Side-chain substitutions in a nanobody directed at Legionella RstA

The site on the transcriptional regulatory protein RstA from Legionella posed a problem of mixed chemistry: greasy helical side chains lay among hydrogen-bonding groups and charges of both signs. A binder had to cover the nonpolar surface while accommodating its polar neighbours. All structures and binding effects described here were computed, and none was measured.

Target, possibly one domain of the protein: MKARIEALLRRPNLVNNQNQFHFGNFSINFSTKSVQLFDEEISISTSDFEMLALLVKNHDRLLSRDSIMYALSGHEYDGVDRGIDLKISRLRKALNDNNKKPYRIKTIHKKGYIFVSAAWE

Starting nanobody (VHH), 120 residues: QVQLQESGGGLVQPGGSLRLSCAASGLSVSRNDVSWYRQAPGKERELVATTYAGGGITQYADSVKGRFTISRDNAKNTVSLQMNSLKPEDTAVYYCNLRVITLYGSNEYWGQGTQVTVSS

The predicted pose of the binder on its target:
């Protein structure tokens, strides 16, 4: 009973709006701070959720490391702070994008990251 | 109140040059992404060039690489587009776009546009 109710509550049936985004089997709810992949809730830290929310809200557009750092902390990226790259690595693992050529959260070499909305099944 | 004002458009012969300028007020060009877009008659608006927050990264459409240079002057709060070796295909209205990225999402601000016409 409990597991069945939880599965039903995790099922997105909504169009993209300011509180929710859905791309294929990926969904994110900014109000509840929840992430689902294949109707399964994905557990990530509040800090990693903020990074993911930033990427998703700017899907299909490059976010430079300076833009990300500025949005998350108010400081320019100085080229030696690896906190952003570590958050991306954790997100890729949590979202099953941790392969030799990640393509859902794509690295643009020496520039930043892009969330590819069309890459989610 | 955020305002973007473009200038520097005009009529030029093929092979000529123009320098567009975008003056921003209400928001800093240094802390935000600033782009030039263009729209030719009957076509969709397309990205031309971007200077990203922090100023260390730029990006160009393939059709303008090597001919156009985007730059910023943080002291004057302006972004410029130097356009060299202009072609008739560059004829369009050019728009300045400022994108503010925050944890709450992003907002975009647009200028009114400046006409560039490349004709013999």

Numbering ran sequentially along each chain, without an antibody scheme. Every substitution was made in the binder, and each variant was built from and compared with the baseline, the best design up to that point.

(1) R31M, I57G and L103I together came out far behind in the prediction. In the starting design, R31 of CDR1 rested on target Y70 and I57 of CDR2 on target K111. L103 of CDR3 touched target E50 and L72, and its backbone hydrogen-bonded to target K57. The variant had no reliable pose, and with all three loops altered, no single cause could be assigned.

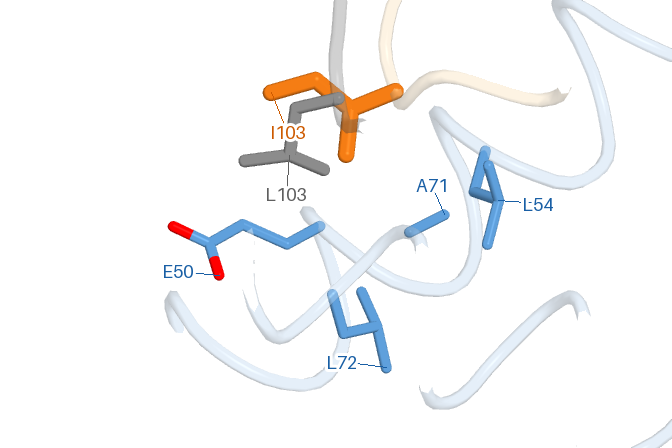
L103I near target E50, L54, A71 and L72, with the old side chain in gray, the new one in orange and target residues in blue. Dashes in these pictures mark polar contacts in a single prediction; some don't hold up in repeat predictions, and the text doesn't count them.

(2) I57G, R99Q and L103I gave a variant that was far inferior by the score. R99 of CDR3 had packed against target R61, despite their shared positive charge, and hydrogen-bonded to the backbone of target L62. Glutamine removed the repulsion but had less reach, while glycine left no side chain to meet target K111. Either could have mattered, but the placement was too uncertain to tell.

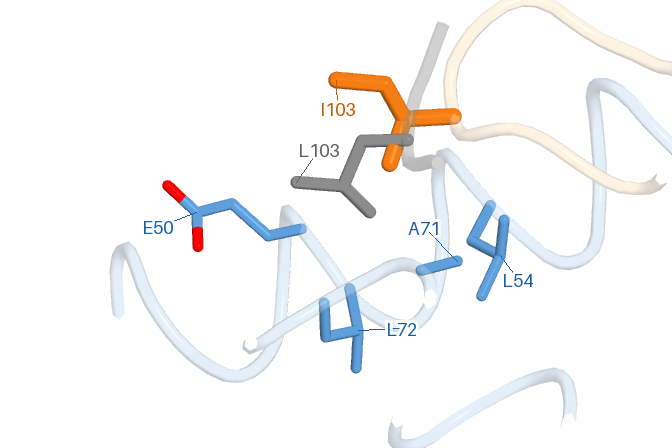
L103I with target E50, L54, A71 and L72.

(3) R99D alone fell far behind in the prediction, with no trustworthy binding mode. An acid opposite target R61 might seem an obvious remedy for like charges. Aspartate, however, is much shorter than arginine, and probably could neither cover R61 nor replace the hydrogen bond to the backbone of target L62.

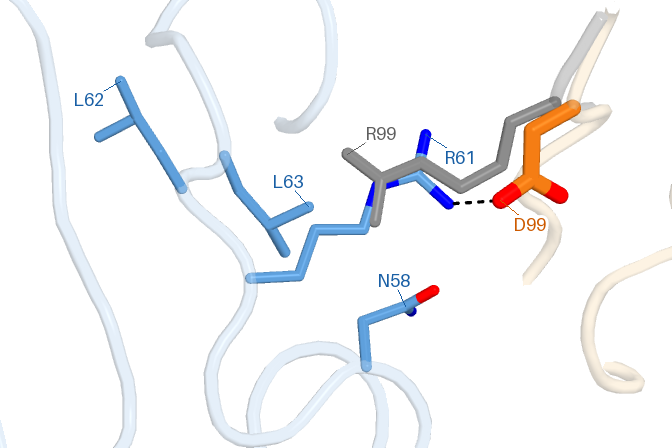
R99D with target N58, R61, L62 and L63.

(4) With D33A, T58I and S106N, the design was far inferior by the score. D33 of CDR1 had hydrogen-bonded to target S67, and S106 of CDR3 to target N58, while T58 of CDR2 only grazed target K111. Alanine could not keep the first bond, and the larger asparagine may have disturbed the second. Without a dependable pose, these effects were inseparable.

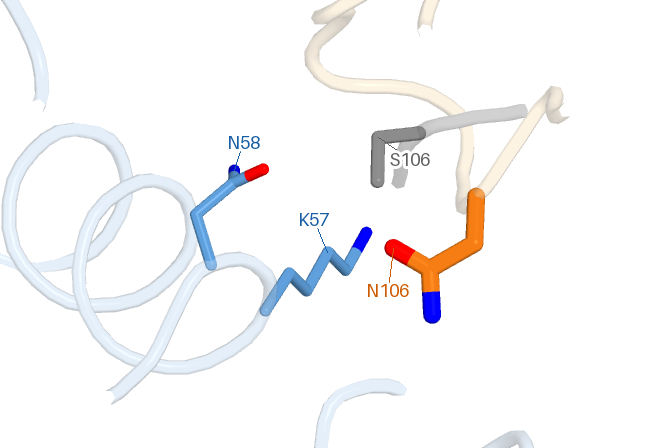
S106N with target K57 and N58.

(5) D33S by itself came out far behind in the prediction and could not be placed with confidence. Serine can form hydrogen bonds, but it is shorter than aspartate and uncharged. The contact with target S67 therefore seemed to need the reach or accepting strength of a carboxylate.

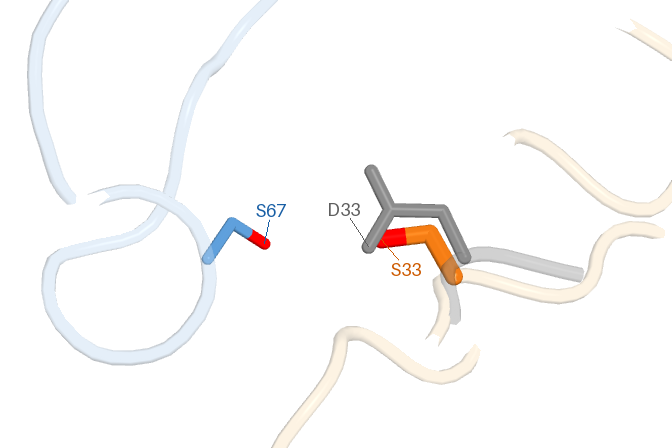
D33S with target S67.

(6) R99K left the design far inferior by the score, without a settled pose. Lysine kept the positive charge near target R61 but lacked arginine's flat guanidinium group, which can stack against another arginine and donate several hydrogen bonds. Taken with R99D, this suggested that shape and bonding geometry mattered more here than the sign of the charge.

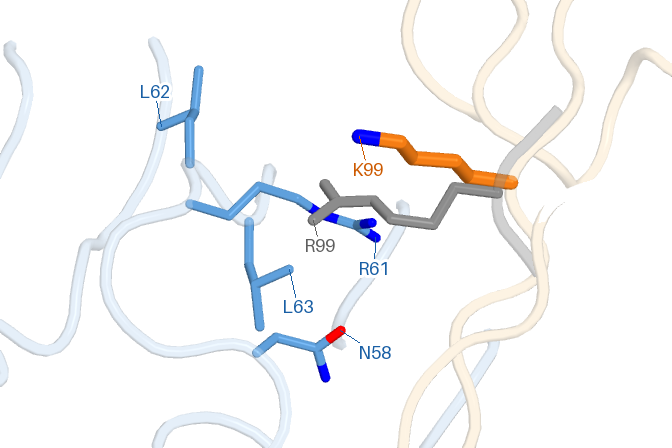
R99K with target N58, R61, L62 and L63.

(7) Y52I put the design far behind in the prediction. The CDR2 tyrosine had lain against target L62 and S64, whereas the isoleucine variant had no credible placement. A branched aliphatic side chain was probably a poor replacement for the broad ring across this partly polar loop.

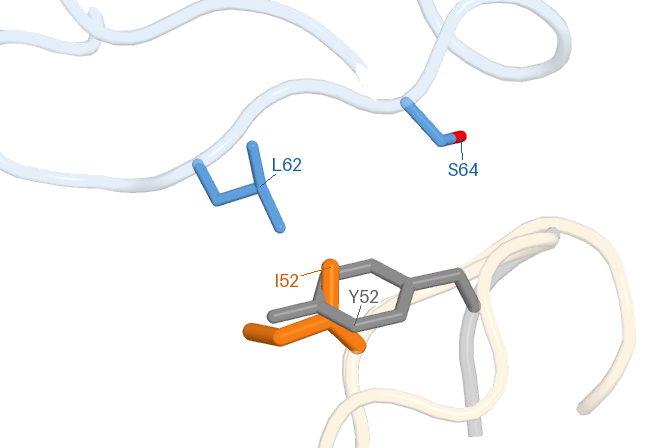
Y52I with target L62 and S64.

(8) The combination of D33P, A53L and Y104L was far inferior by the score, and its pose was unresolved. Proline removed the carboxylate that bonded to target S67, and leucine added bulk where A53 of CDR2 already touched that serine. Y104 of CDR3 had bonded to target K57 through its backbone, which leucine could in principle still do. Disruption around S67 was a plausible but unisolated cause.

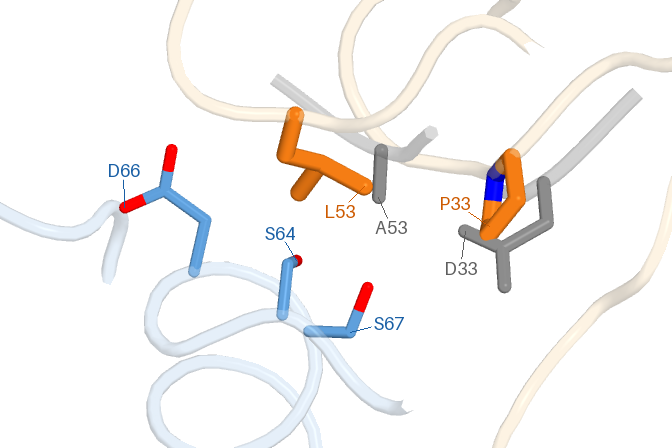
A53L and D33P with target S64, D66 and S67.

(9) Y104F came out about level in the prediction and was not carried forward. Phenylalanine preserved the backbone hydrogen bond to target K57 and added packing against target H75. The tyrosine hydroxyl thus appeared dispensable, and the extra contact brought no evident benefit.

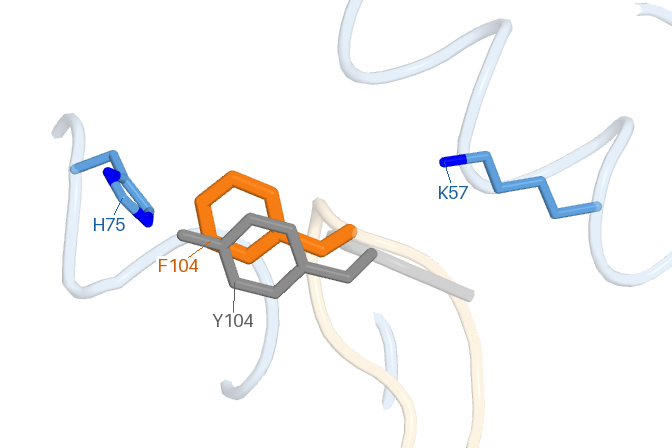
Y104F with target K57 and H75.

(10) Y52L with I101M was inferior by the score. Y52 had covered target L62 and S64, and I101 of CDR3 had sat against target L54 and L63. Both replacements were hydrophobic, but one gave up a ring and the other exchanged a branched side chain for a flexible one. The modelled arrangement was unreliable, leaving their separate effects unknown.

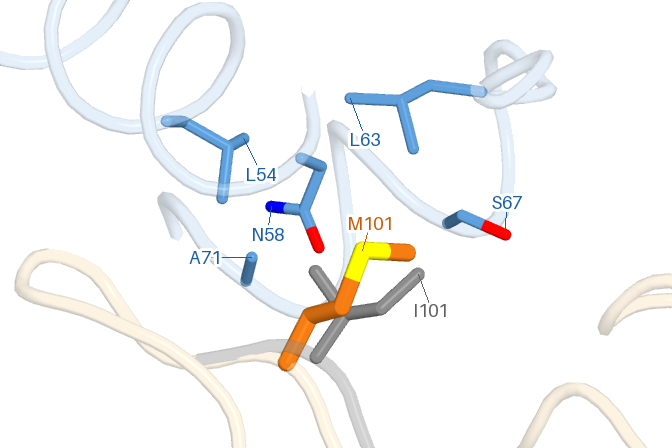
I101M with target L54, N58, L63, S67 and A71.

(11) I101W and L103F together finished far behind in the prediction. Aromatic rings replaced the aliphatic side chains that had met target L54 and L63 from position 101, and target E50 and L72 from position 103. No convincing pose emerged, possibly because this helical surface lacked room for one or both rings.

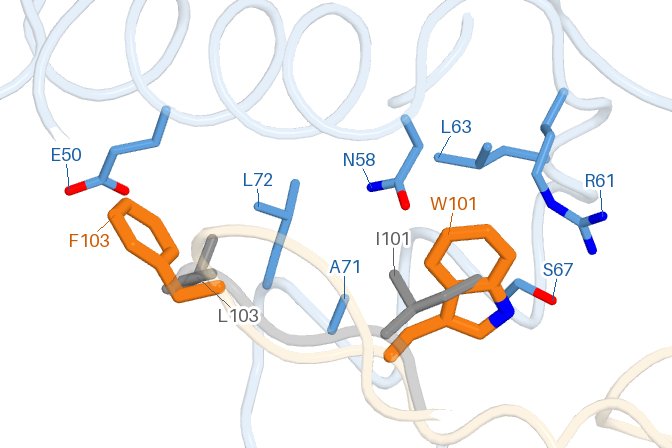
I101W and L103F with target E50, N58, R61, L63, S67, A71 and L72.

(12) D33G, Y52V and G105L produced a far inferior design by the score, with no secure placement. The variant lost both the acid facing target S67 and the ring on target L62 and S64, each already sensitive to single substitution. Those losses could have sufficed, so little was learned about leucine at CDR3 position 105, where glycine had only brushed target K57.

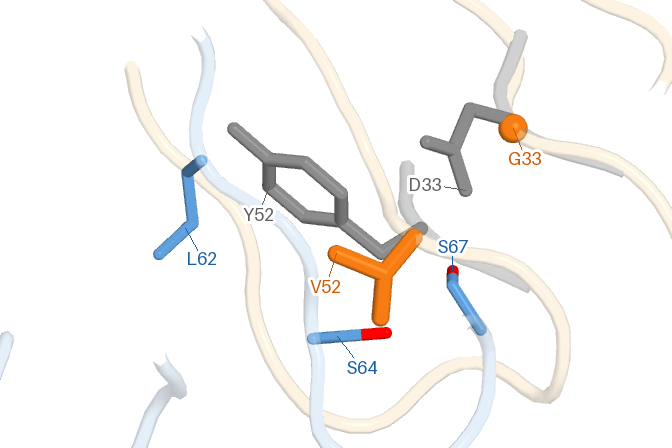
Y52V and D33G with target L62, S64 and S67, the variant being laid onto the earlier design's pose.

(13) R31F, R99Y and L103I came out ahead in the prediction, and the variant became the baseline. F31 kept the contact with target Y70 and added target H75. Y99 packed on target V15 and R61 and hydrogen-bonded to target N58, in place of arginine's bond to the target L62 backbone. Its ring plausibly supplied a flat face for R61 without the repulsion. I103 retained target L72, but not the contacts with target E50 and K57. The pose shifted: binder D33 gained a salt bridge to target R61 as binder E108 lost one, and binder I101 left target L63 and bonded through its backbone to target H75. Binder S106 also formed a backbone-to-backbone bond with target V15. The gain belonged to the set, and L103I had also been present in variants 1 and 2, which fell far behind.

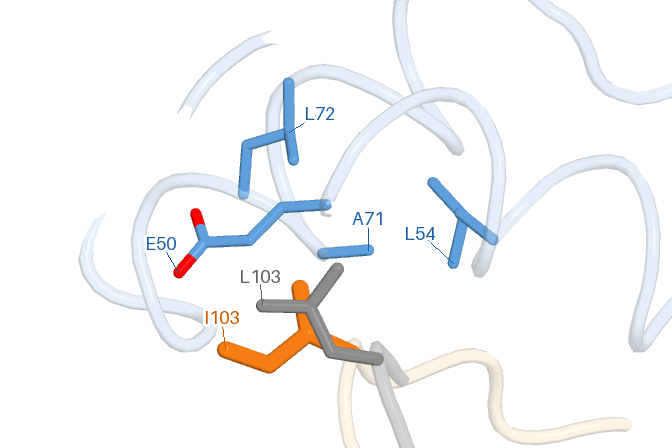
L103I with target E50, L54, A71 and L72, the old binder being laid onto the new pose.

(14) A53R was far inferior to the new baseline by the score. Alanine had fitted against target S67 and Y70, whereas the arginine variant had no well-defined pose. Although target D66 offered an opposite charge nearby, the space was probably too tight for a long side chain, a reading consistent with the variant containing A53L.

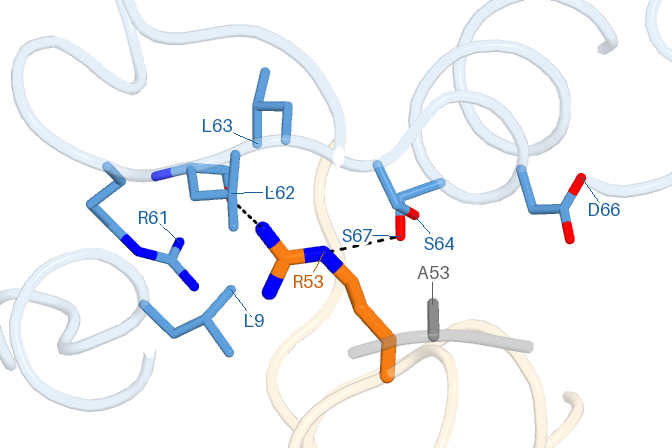
A53R with target L9, R61, L62, L63, S64, D66 and S67.

(15) I57V proved superior by the score and was carried forward. Valine, one carbon smaller, still packed against target K111, and elsewhere binder N107 of CDR3 gained contact with target N13. The trimmed side chain may have let the binder settle more closely, but the local contacts did not explain the gain.

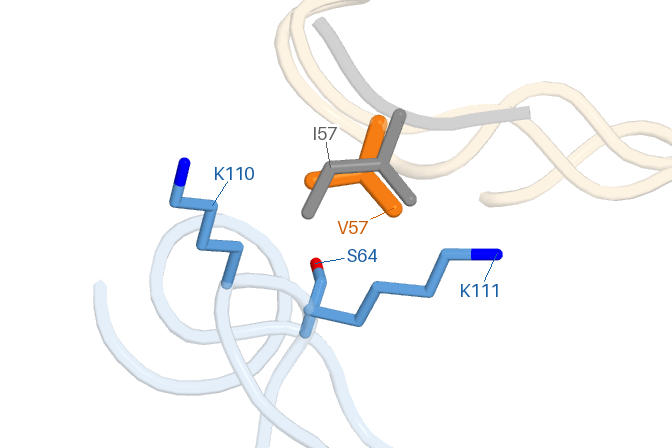
I57V with target S64, K110 and K111.

(16) Y104Q and N107S together moved ahead in the prediction and formed the next baseline. Y104 had by then only a marginal contact with target K57, whereas glutamine packed on target L9. Serine kept asparagine's contact with target N13, and binder E108 gained packing on target V15. The slimmer side chains may have eased CDR3 against the target's N-terminal segment, although neither substitution was tested alone.

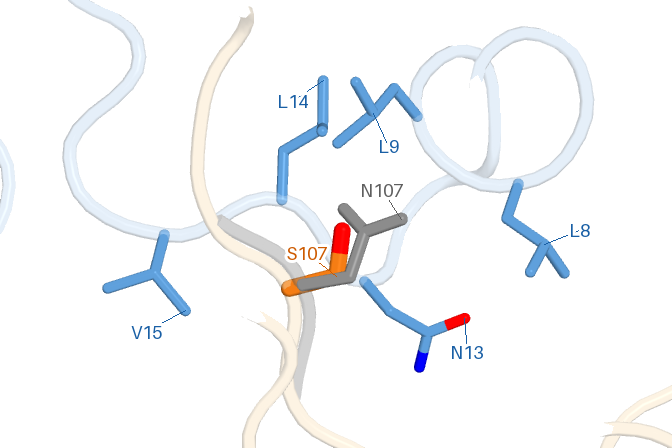
N107S with target L8, L9, N13, L14 and V15.

(17) F31R, Y99R and S107N, which restored three starting residues, came out far behind in the prediction. Position 31 kept target Y70 but lost target H75 and E76. Position 99 lost target V15 and N58 and again set a positive charge beside target R61, while N107 made no stable contact. As the pose shifted, binder E108 regained its salt bridge to target R61 and binder Q104 made a backbone bond to target K57. However, binder D33 lost its salt bridge, I101 lost target A71, and I103 lost its contact with target E50, which it had regained since variant 13. The result supported the three replaced residues as a group.

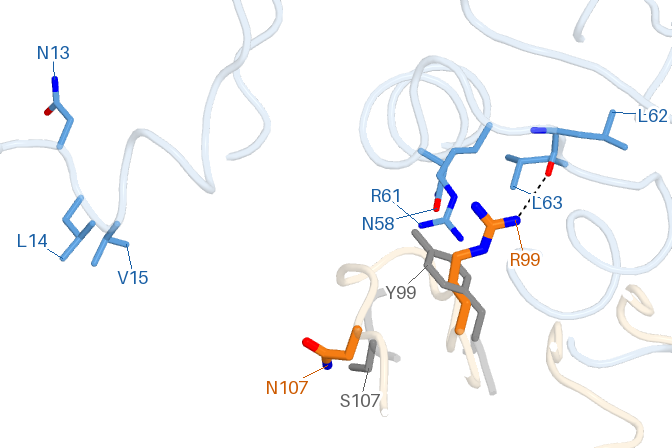
Y99R and S107N with target N13, L14, V15, N58, R61, L62 and L63.

The best design was variant 16, which carried R31F, I57V, R99Y, L103I, Y104Q and N107S. It was far superior to the starting design by the score, and its interface was predicted with confidence.

Final nanobody: QVQLQESGGGLVQPGGSLRLSCAASGLSVSFNDVSWYRQAPGKERELVATTYAGGGVTQYADSVKGRFTISRDNAKNTVSLQMNSLKPEDTAVYYCNLYVITIQGSSEYWGQGTQVTVSS

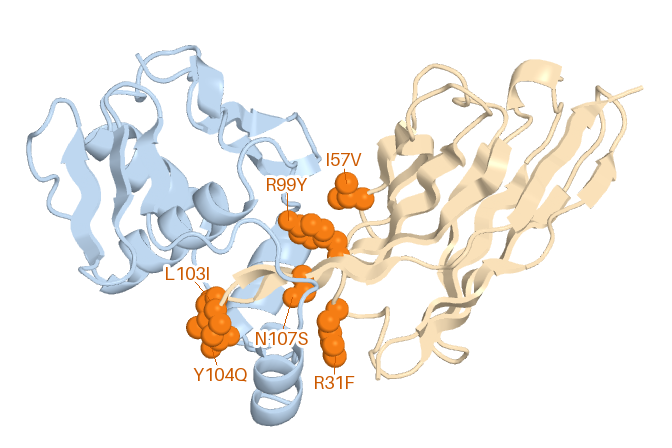
The whole final complex, with the target in pale blue, the binder in pale orange and side chains that differ from the start as orange spheres.

For this target, the predictions favored an acid at binder position 33, bonding to target S67 and R61, and a tyrosine at 52, covering target L62 and S64. As a pair in the best design, they also favored neutral aromatics: F31 against target Y70, H75 and E76, and Y99 against target V15 and R61 with a bond to N58. Small side chains suited position 53, beside target S67 and Y70, and position 57, where valine met target S64 and K111.

In CDR3, the preferred design placed isoleucines at 101 and 103 on the helical patch of target L54, A71 and L72. Modest polar residues at 104, 106 and 107 accompanied contacts with target L9, N58 and N13, while the backbone at 106 and 108 bonded to target V15 and N13. The predictions argued against losing the acid at 33 or the ring at 52, adding bulk at 53, and placing aspartate or lysine at 99. With less certainty, since they appeared only in combinations, they also disfavored glycine at 57 and large rings at 101 and 103.